A nanobody against an archaeal O-linked GlcNAc transferase protein

The target was an O-linked GlcNAc transferase protein from Archaea, possibly a single domain of it: MNNTDRMLSEAYECVEEGDFQDAINLYDLVLKNEPSNINALIDKGVTLQNMGRIKRAIRAYDKALMISPANIDALLNKGTALHSCQQYKEAMNCYDAVLKIDKKCAMALAYKGLSLGETGKLQDALKHFKKALSIDKEFDLASISKDMAQDLLKSINDNKIKTQ

The starting binder was this nanobody, numbered sequentially rather than by an antibody scheme: QVQLQESGGGLVQAGGSLRLSCAASGYTFNIFITGWYRQAPGKEREFVAAITTSGLTKYADSVKGRFTISRDNAKNTVYLQMNSLKPEDTAVYYCAALGDFRSRKDYWGQGTQVTVSS

Folding the sequences together gives this model.
Amino acid sequence: MNNTDRMLSEAYECVEEGDFQDAINLYDLVLKNEPSNINALIDKGVTLQNMGRIKRAIRAYDKALMISPANIDALLNKGTALHSCQQYKEAMNCYDAVLKIDKKCAMALAYKGLSLGETGKLQDALKHFKKALSIDKEFDLASISKDMAQDLLKSINDNKIKTQ
Amino acid sequence: QVQLQESGGGLVQAGGSLRLSCAASGYTFNIFITGWYRQAPGKEREFVAAITTSGLTKYADSVKGRFTISRDNAKNTVYLQMNSLKPEDTAVYYCAALGDFRSRKDYWGQGTQVTVSS
């Protein structure tokens, strides 16, 4: 096991223990020696996101994407960070980029469905949740989200009928 | 990295009420759905209720109208108000943070026992 692999393993252990700043220090040591280490950039971004440092997390993901523009993990993580700060259109751009690479990525379909729901596009959200479930039938996020979208659509349609 | 701690379980007579809490630590709720599941002895874990970060809710048919899920974003805490409890509600109740890609989708708490006596 080389020194980089050892340091990344130690950083992962720090994250599991909630020692996020120690994990960041280890990622920064890796990146000092290997500035283009994509795994270290993504894992640093994830750790920053867990710390609530959303803008810094996005910058780390963007550095990873400059090196590897088609990296699915960086795109997915950037999308969730953007969604969490209510940048839903930008989040969906990330998920769409994932779906261009892997059209059967259930996670990207479900996350796009969540962002669609927040922008009021409930029929489109429902379609995405259903497709995620067709790929991964045990995906609880997609299953619960599908039911919520269906319930909200039913409520909206019932109100339209009553006001006609 | 999300730690979920349930509390508020206990013994209650049928018709009574309990309020369960699920406190998250480690970071803010970047998990988009938080839910409650339950498992009675010898049965599979079943869905009870869920709430999104934006406040949308979903309930299992067996608890609809009796249970209310809510969240306090400032405390990173989700609540399950359980009214009109029945012996059939007896189970270990688990809090779950759903859909985090990094955690292989879900984080689970340790569970809290709810026992409803007739």
């Amino acid at each position: 096991m080389n020194n980089t692999d050892r340091m990344l393993s130690e950083a992962y252990e720090c994250v599991e223990e909630g020692d996020f700043q120690d994990a960041i220090n280890l990622y920064d040591l890796v990146l000092k020696n290997e500035p283009s280490n994509i795994n270290a950039l993504i894992d640093k971004g994830v750790t920053l996101q867990n710390m609530g440092r959303i803008k810094r997390a996005i910058r780390a993901y963007d550095k990873a994407l400059m090196i590897s523009p088609a990296n699915i993990d960086a795109l997915l993580n950037k999308g969730t960070a953007l969604h969490s700060c209510q940048q839903y259109k930008e989040a969906m751009n990330c998920y769409d980029a994932v779906l261009k690479i892997d059209k059967k990525c259930a996670m990207a379909l479900a996350y796009k469905g969540l962002s669609l729901g927040e922008t009021g596009k409930l029929q489109d959200a429902l379609k995405h949740f259903k497709k995620a479930l067709s790929i991964d039938k045990e995906f609880d996020l997609a299953s619960i989200s599908k039911d919520m979208a269906q319930d909200l659509l039913k409520s909206i349609n019932d109100n339209k009928i009553k006001t006609q | 990295q999300v730690q979920l701690q349930e509390s508020g379980g206990g013994l209650v007579q049928a018709g009574g009420s309990l309020r369960l809490s699920c406190a998250a630590s480690g970071y803010t709720f970047n998990i988009f759905i938080t839910g409650w599941y339950r498992q009675a002895p010898g049965k599979e874990r079943e869905f009870v209720a869920a709430i999104t970060t934006s406040g949308l809710t979903k309930y299992a048919d067996s608890v609809k109208g009796r249970f209310t899920i809510s969240r306090d974003n400032a405390k990173n805490t989700v609540y399950l108000q359980m009214n009109s409890l029945k012996p059939e509600d007896t189970a270990v109740y688990y809090c779950a943070a759903l859909g985090d890609f990094r955690s292989r989708k879900d984080y689970w708490g340790q569970g809290t026992q709810v026992t409803v006596s007739s």

The site was mostly helical. On the target, Tyr111, Leu141, Ile144 and Met148 offered hydrophobic surface, with the acidic Asp136, Asp140 and Asp151 nearby and the polar Gln49 and Asn50 toward the N-terminus. No experiment stands behind what follows: structures and binding outcomes alike are predictions. Each candidate was made by changing the parent, the best binder so far, and was compared with it.

We begin with Thr52Val and Lys58Met in CDR2: predicted binding went far down against the parent. Both residues had rested on the target's Met148, and Lys58 had formed a salt bridge with its Asp151. The candidate had no reliable placement on the target. Losing the charge pair was a plausible cause, but the changes were not separated.

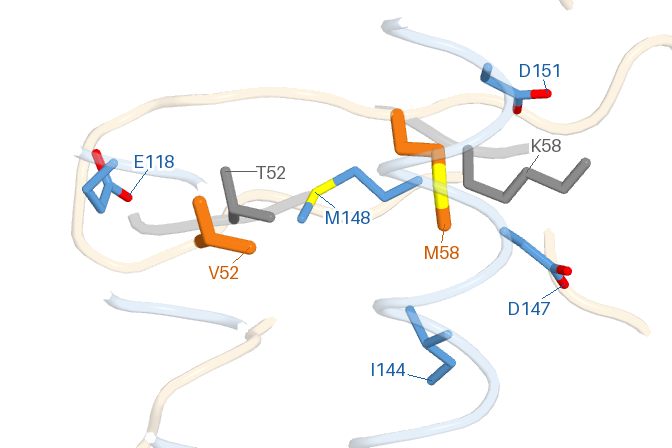
Thr52Val and Lys58Met near the target's Met148 and Asp151, with old side chains gray, new ones orange and target residues blue. The close-ups each come from a single predicted structure, whose polar contacts are dashed; only those that persist from model to model count as bonds in the text.

As a result of Phe32Leu in CDR1 and Leu98Met in CDR3, much predicted affinity was lost. Phe32 had lain against the target's Thr80, His83, Tyr111 and Leu114, while Leu98 only grazed its Leu141 and Ile144. Leucine may have covered that patch less well than a ring, but there was no dependable complex to inspect.

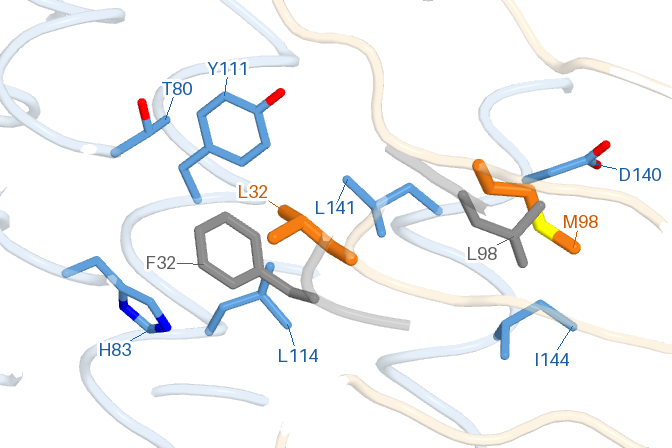
Phe32Leu and Leu98Met with the target's Tyr111, Leu114, Leu141 and Ile144.

In the candidate with Tyr27Asn, Asn30Gln and Arg102Tyr, the modelled hold was weaker. In CDR1, Asn27 gained a hydrogen bond to the target's Asn50, while Gln30 remained peripheral. In CDR3, Tyr102 added the target's Val15 to the Val46 contact that arginine had made. However, the binder's framework Tyr37 lost its hydrogen bond to target Asp140, which may have outweighed those gains.

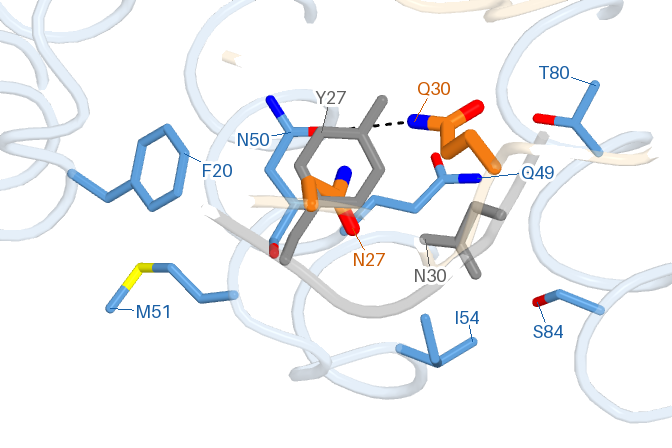
Tyr27Asn and Asn30Gln near the target's Gln49, Asn50 and Thr80.

Basically, Phe101Tyr and Asp106Asn in CDR3 pushed predicted binding upward. Asp106 had sat close to the target's Asp140, negative against negative, whereas neutral Asn106 hydrogen-bonded to it. Tyr101 met the target's Asn77, giving up phenylalanine's contacts with Leu76, Met107 and Tyr111, and the binder's Arg104 gained a salt bridge to target Asp136. Relief of repulsion was an attractive explanation, though neither change was tried alone. This candidate became the parent.

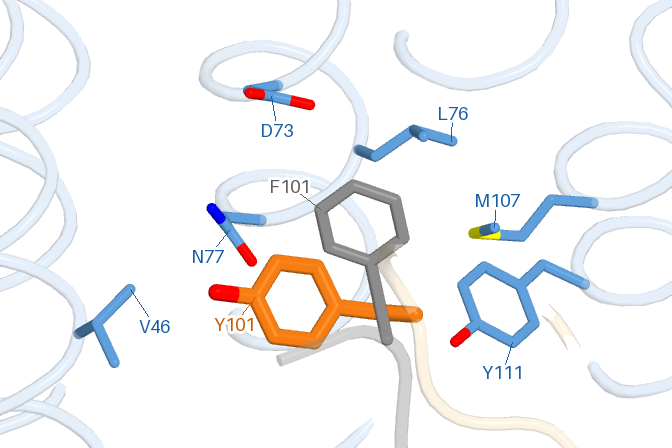
Phe101Tyr among the target's Leu76, Asn77, Met107 and Tyr111.

Next came Tyr27Phe, Arg102Asn and Arg104Phe, and the computed hold was looser. Phe27 kept the target's Val15 but left Val46. Asn102 touched Val46 but could not reproduce arginine's salt bridge to target Asp43. Phe104 retained only the target's Met107, losing Phe139 and the salt bridge to Asp136. Leaving those acids without partners probably cost something.

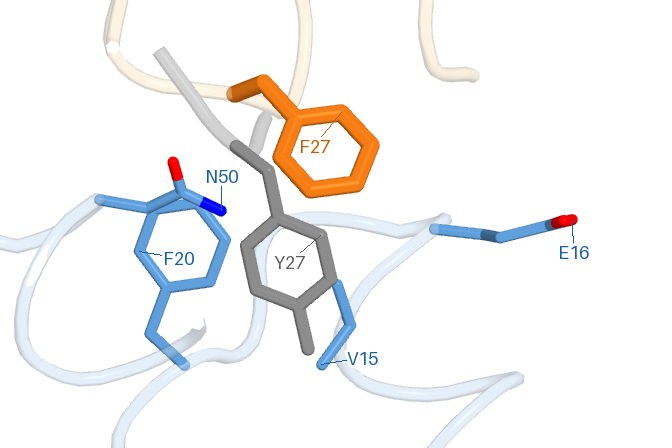
Tyr27Phe near the target's Val15, Phe20 and Asn50, with the old binder laid onto the new pose.

With Leu98Trp and Tyr101His, predicted binding fell far below the parent's. Trp98 hydrogen-bonded to the target's Asp140 but lost leucine's contact with Leu141. His101 traded the target's Asn77 for Met107 and a hydrogen bond to Asp73. The binder's Phe47 also came off target Ile144, so the bulky indole may have disturbed the surrounding fit.

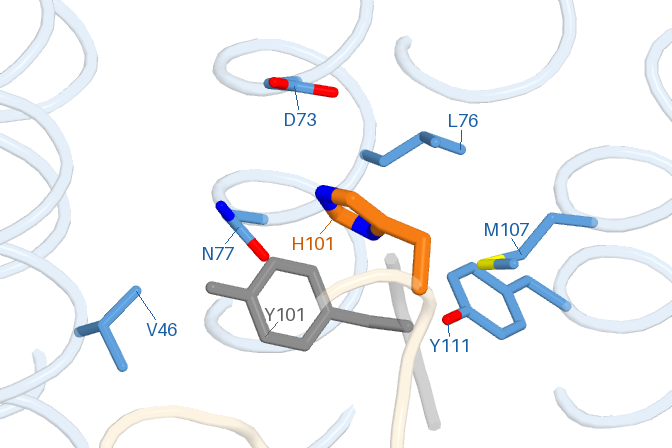
Tyr101His with the target's Asp73, Asn77 and Met107.

Arg104Asn, on its own, brought a gain in predicted affinity. Asparagine kept arginine's contacts with the target's Met107 and Phe139 and replaced the salt bridge to Asp136 with a hydrogen bond. Apparently this spot did not need a positive charge, and a shorter, less flexible partner served it better. The change was carried into the new parent.

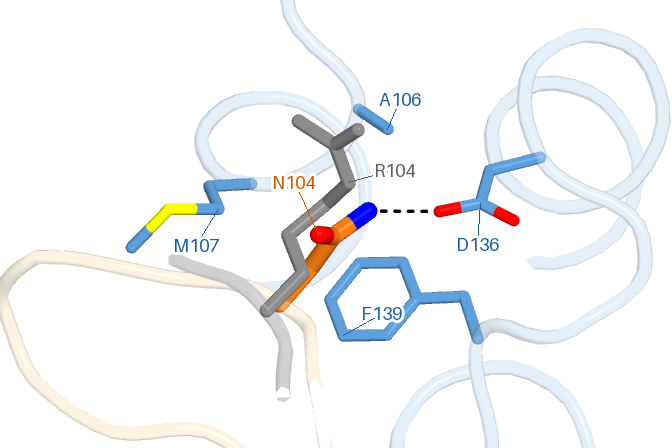
Arg104Asn beside the target's Met107, Asp136 and Phe139.

In the Asn106His candidate, the modelled hold was much weaker. Histidine touched and hydrogen-bonded to the target's Asp140 just as asparagine had, so its own contacts did not explain the drop. Elsewhere, hydrogen bonds vanished from the binder's Tyr37, Asn104 and Tyr27 to the target's Asp140, Asp136 and Thr47, respectively. Perhaps the ring could be accommodated only by shifting the binder.

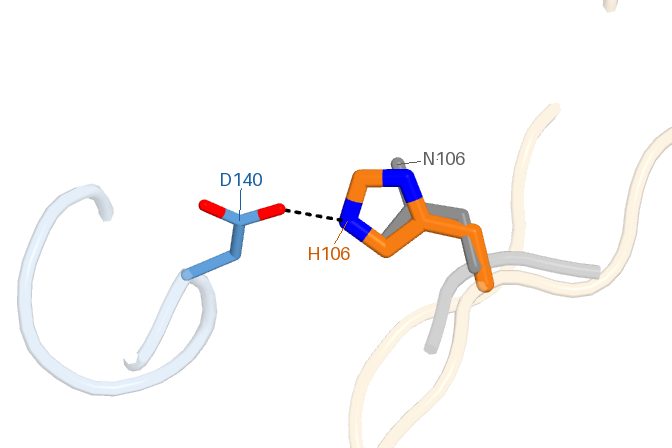
Asn106His beside the target's Asp140, with the old binder laid onto the new pose.

Leu56Ile, Tyr101Phe and Asn106Tyr pushed predicted binding sharply downward. In the parent, Leu56 of CDR2 had lain on the target's Met148 and Leu152, Tyr101 on its Val46, and Asn106 on its Asp140. No convincing binding arrangement emerged. Another ring at position 106 echoed the histidine result, though the other changes could have contributed.

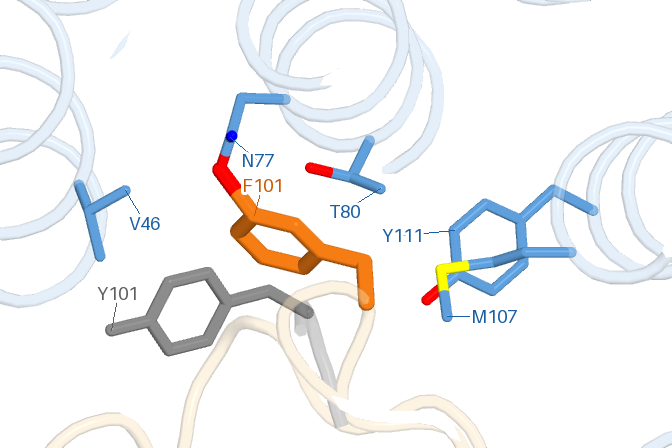
Tyr101Phe with the target's Val46, Asn77, Met107 and Tyr111.

The next changes were Gly26Ser, Phe32Ile and Tyr101Phe, and the computed hold loosened. Ser26 in CDR1 lost glycine's backbone hydrogen bond to the target's Asn50, and Ile32 kept its Thr80 and Tyr111 but left Leu114 and Leu141. Phe101 moved from the target's Val46 onto Leu76, Asn77, Met107 and Tyr111. That broader packing apparently did not offset the losses in CDR1.

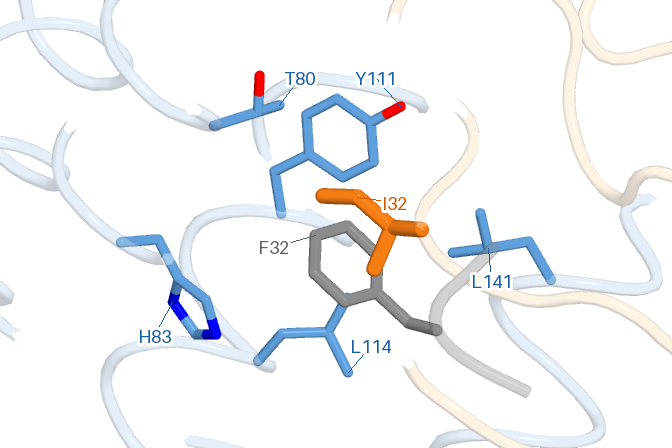
Phe32Ile among the target's Thr80, Tyr111, Leu114 and Leu141.

Phe32Leu alone took predicted binding down against the parent. Leucine kept the target's Tyr111, Leu114 and Leu141 but no longer reached Thr80, and the binder's Tyr27 let go of target Phe20 and Thr47. In this parent, the larger ring seemed to seat CDR1 better.

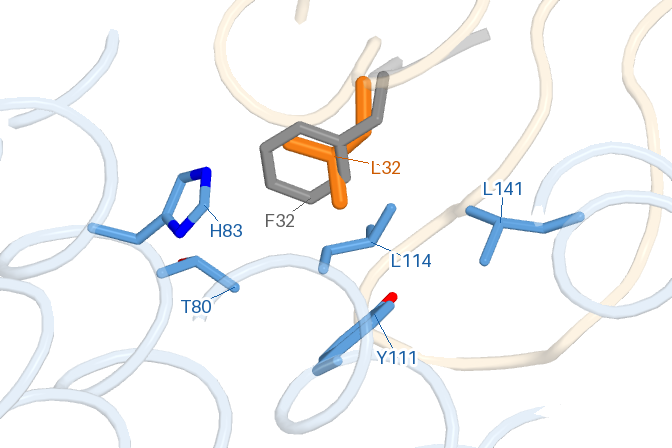
Phe32Leu with the target's Thr80, Tyr111, Leu114 and Leu141.

As a result of Ala50Glu in CDR2 and Leu98Lys, a great deal of predicted affinity was lost. Ala50 had skimmed the target's Ile144 and Met148, while Leu98 had nestled against its Asp140, Leu141 and Ile144. The candidate could not be placed with confidence. Burying charges against this largely greasy surface would be expected to carry a cost, since they must shed their water.

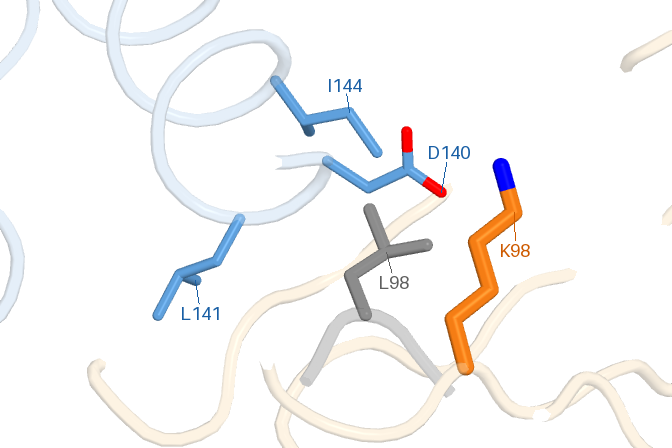
Leu98Lys near the target's Asp140, Leu141 and Ile144.

With Tyr27Leu, Thr28Asn and Ile33Glu, all in CDR1, the modelled hold was far weaker. Tyr27 had spanned the target's Val15, Phe20, Val46 and Asn50 and hydrogen-bonded to Thr47, but leucine merely brushed Phe20. Asn28, like threonine, had a hydrogen bond with target Asn50, while Glu33 kept target Leu141 and lost Ile144. The whole binder shifted, plausibly reflecting both the missing ring and a charge on hydrophobic surface.

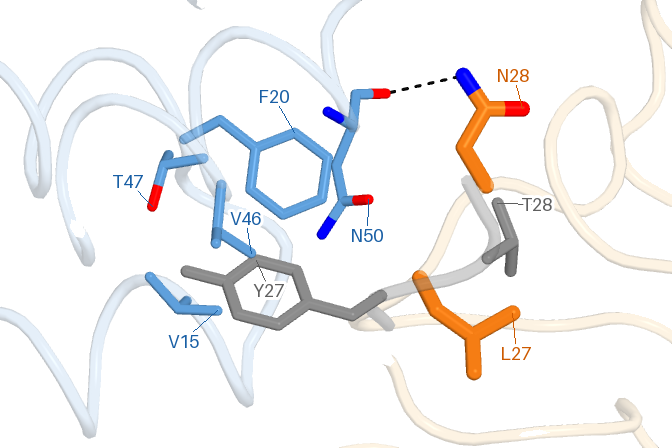
Tyr27Leu and Thr28Asn near the target's Phe20, Val46, Thr47 and Asn50.

Together, Phe32Ile, Leu56Glu and Asn104Asp pushed predicted binding downward. Ile32 lost the target's Thr80, and Glu56 scarcely reached the Met148 and Leu152 that leucine had covered. Asp104 stayed on the target's Met107 and Phe139 but replaced the hydrogen bond to Asp136 with an encounter between like charges. Any of these could have hurt.

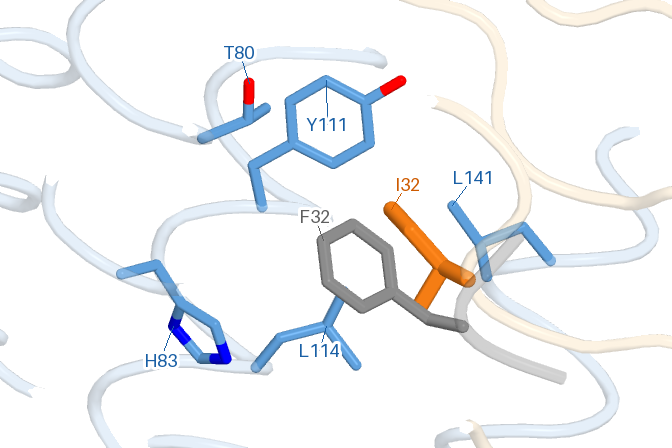
Phe32Ile near the target's Thr80, Tyr111, Leu114 and Leu141.

Then came Phe32Leu, Leu98Met and Asn104Thr, and the computed hold was much tighter. Leu32 kept the target's Tyr111 and Leu141 but left Thr80 and Leu114, and Met98 covered the same Asp140, Leu141 and Ile144 as leucine. Thr104 kept the hydrogen bond to target Asp136 and the contact with Phe139, now packing against Asp136 rather than Met107. CDR1 rearranged: Asn30 gained hydrogen bonds to the target's Gln49 and Asn50, while Tyr27 released its Val15, Val46 and Thr47.

This became the parent. Phe32Leu had been unfavorable alone, and very unfavorable with Leu98Met in the starting binder, so the benefit seemed to depend on context and could not be assigned to one change.

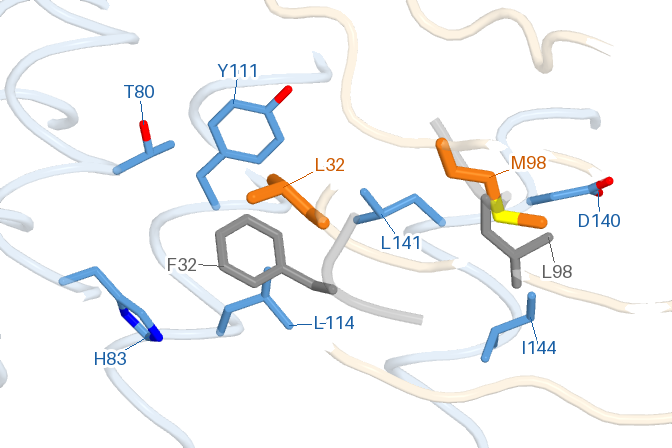
Phe32Leu and Leu98Met with the target's Tyr111, Asp140, Leu141 and Ile144.

With Asp100Ala in CDR3, predicted binding went down. Aspartate had only grazed the target's Met107 and Tyr111, and alanine made no lasting contact, so direct contacts explained little. However, the binder's Asn30 lost its hydrogen bonds to target Gln49 and Asn50, suggesting that Asp100 helped to position the loops.

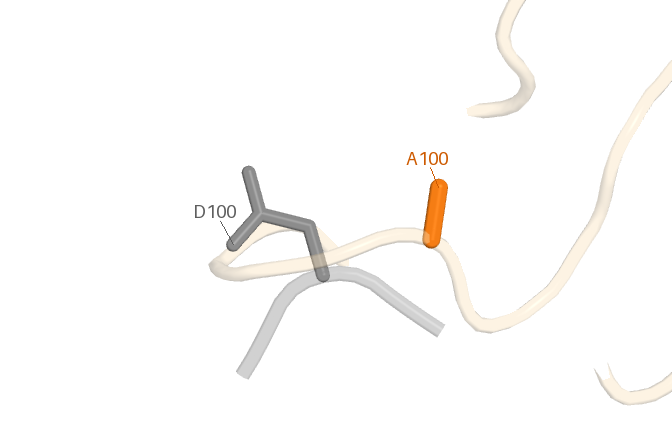
Asp100Ala, with no target residue close enough to be drawn.

As a result of Phe29Tyr, Asp100Ser and Ser103Met, predicted affinity was lost. Tyr29 in CDR1 kept the backbone hydrogen bond to the target's Asn50 and added packing there and on Val46 and Gln49, plus a hydrogen bond to Asn77. Ser100 gained a backbone hydrogen bond to target Tyr111, and Met103, like serine, hardly touched target Met107. Yet the binder's Asn30 again lost its bond to target Asn50, and Tyr101 left target Leu76. The new contacts may have come at the expense of a better loop arrangement.

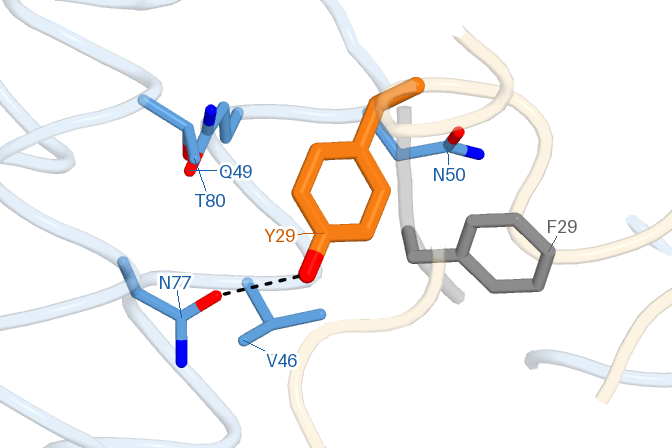
Phe29Tyr near the target's Val46, Gln49, Asn50 and Asn77, with the old binder laid onto the new pose.

The best design overall was therefore the parent carrying Phe32Leu, Leu98Met, Phe101Tyr, Arg104Thr and Asp106Asn. It had a confidently modelled interface and was predicted to bind far better than the start.

Its sequence was: QVQLQESGGGLVQAGGSLRLSCAASGYTFNILITGWYRQAPGKEREFVAAITTSGLTKYADSVKGRFTISRDNAKNTVYLQMNSLKPEDTAVYYCAAMGDYRSTKNYWGQGTQVTVSS

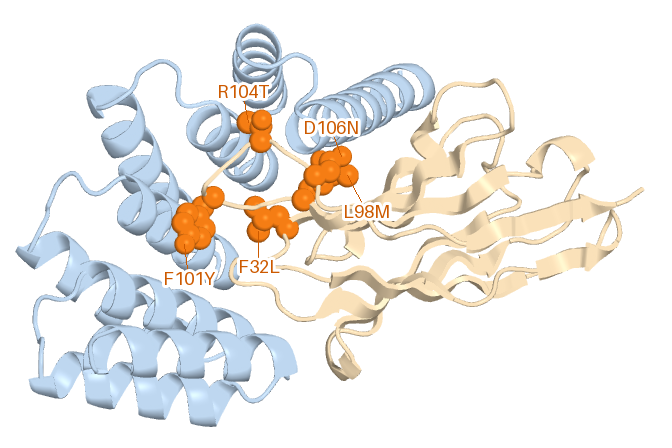
The whole final complex, with the target pale blue, the binder pale orange and the side chains that differ from the start as orange spheres.

So what did this target want? The predictions favored hydrophobic cover for its Tyr111, Leu141 and Ile144, supplied by the binder's Leu32, Ile33, Phe47, Ala50 and Met98, with leucine at 32 paying off only in combination. Thr52 and Leu56 covered target Met148, and Lys58 paired with target Asp151. At the target's Asp136 and Asp140, the predictions favored compact, neutral hydrogen-bonding residues, Thr104 and Asn106, supported by Tyr37. The binder's Tyr27, Phe29 and Asn30 held the region around target Asn50, Tyr101 lay against target Asp73, Leu76 and Asn77, and Asp100 was worth keeping despite its slight contact.

The predictions argued against acids facing the target's aspartates, rings at binder position 106, tryptophan at 98, and new charges on the hydrophobic surface, although most of those were tried alongside other changes. They also favored preserving the fit across the whole site, since a new local contact often came with losses elsewhere.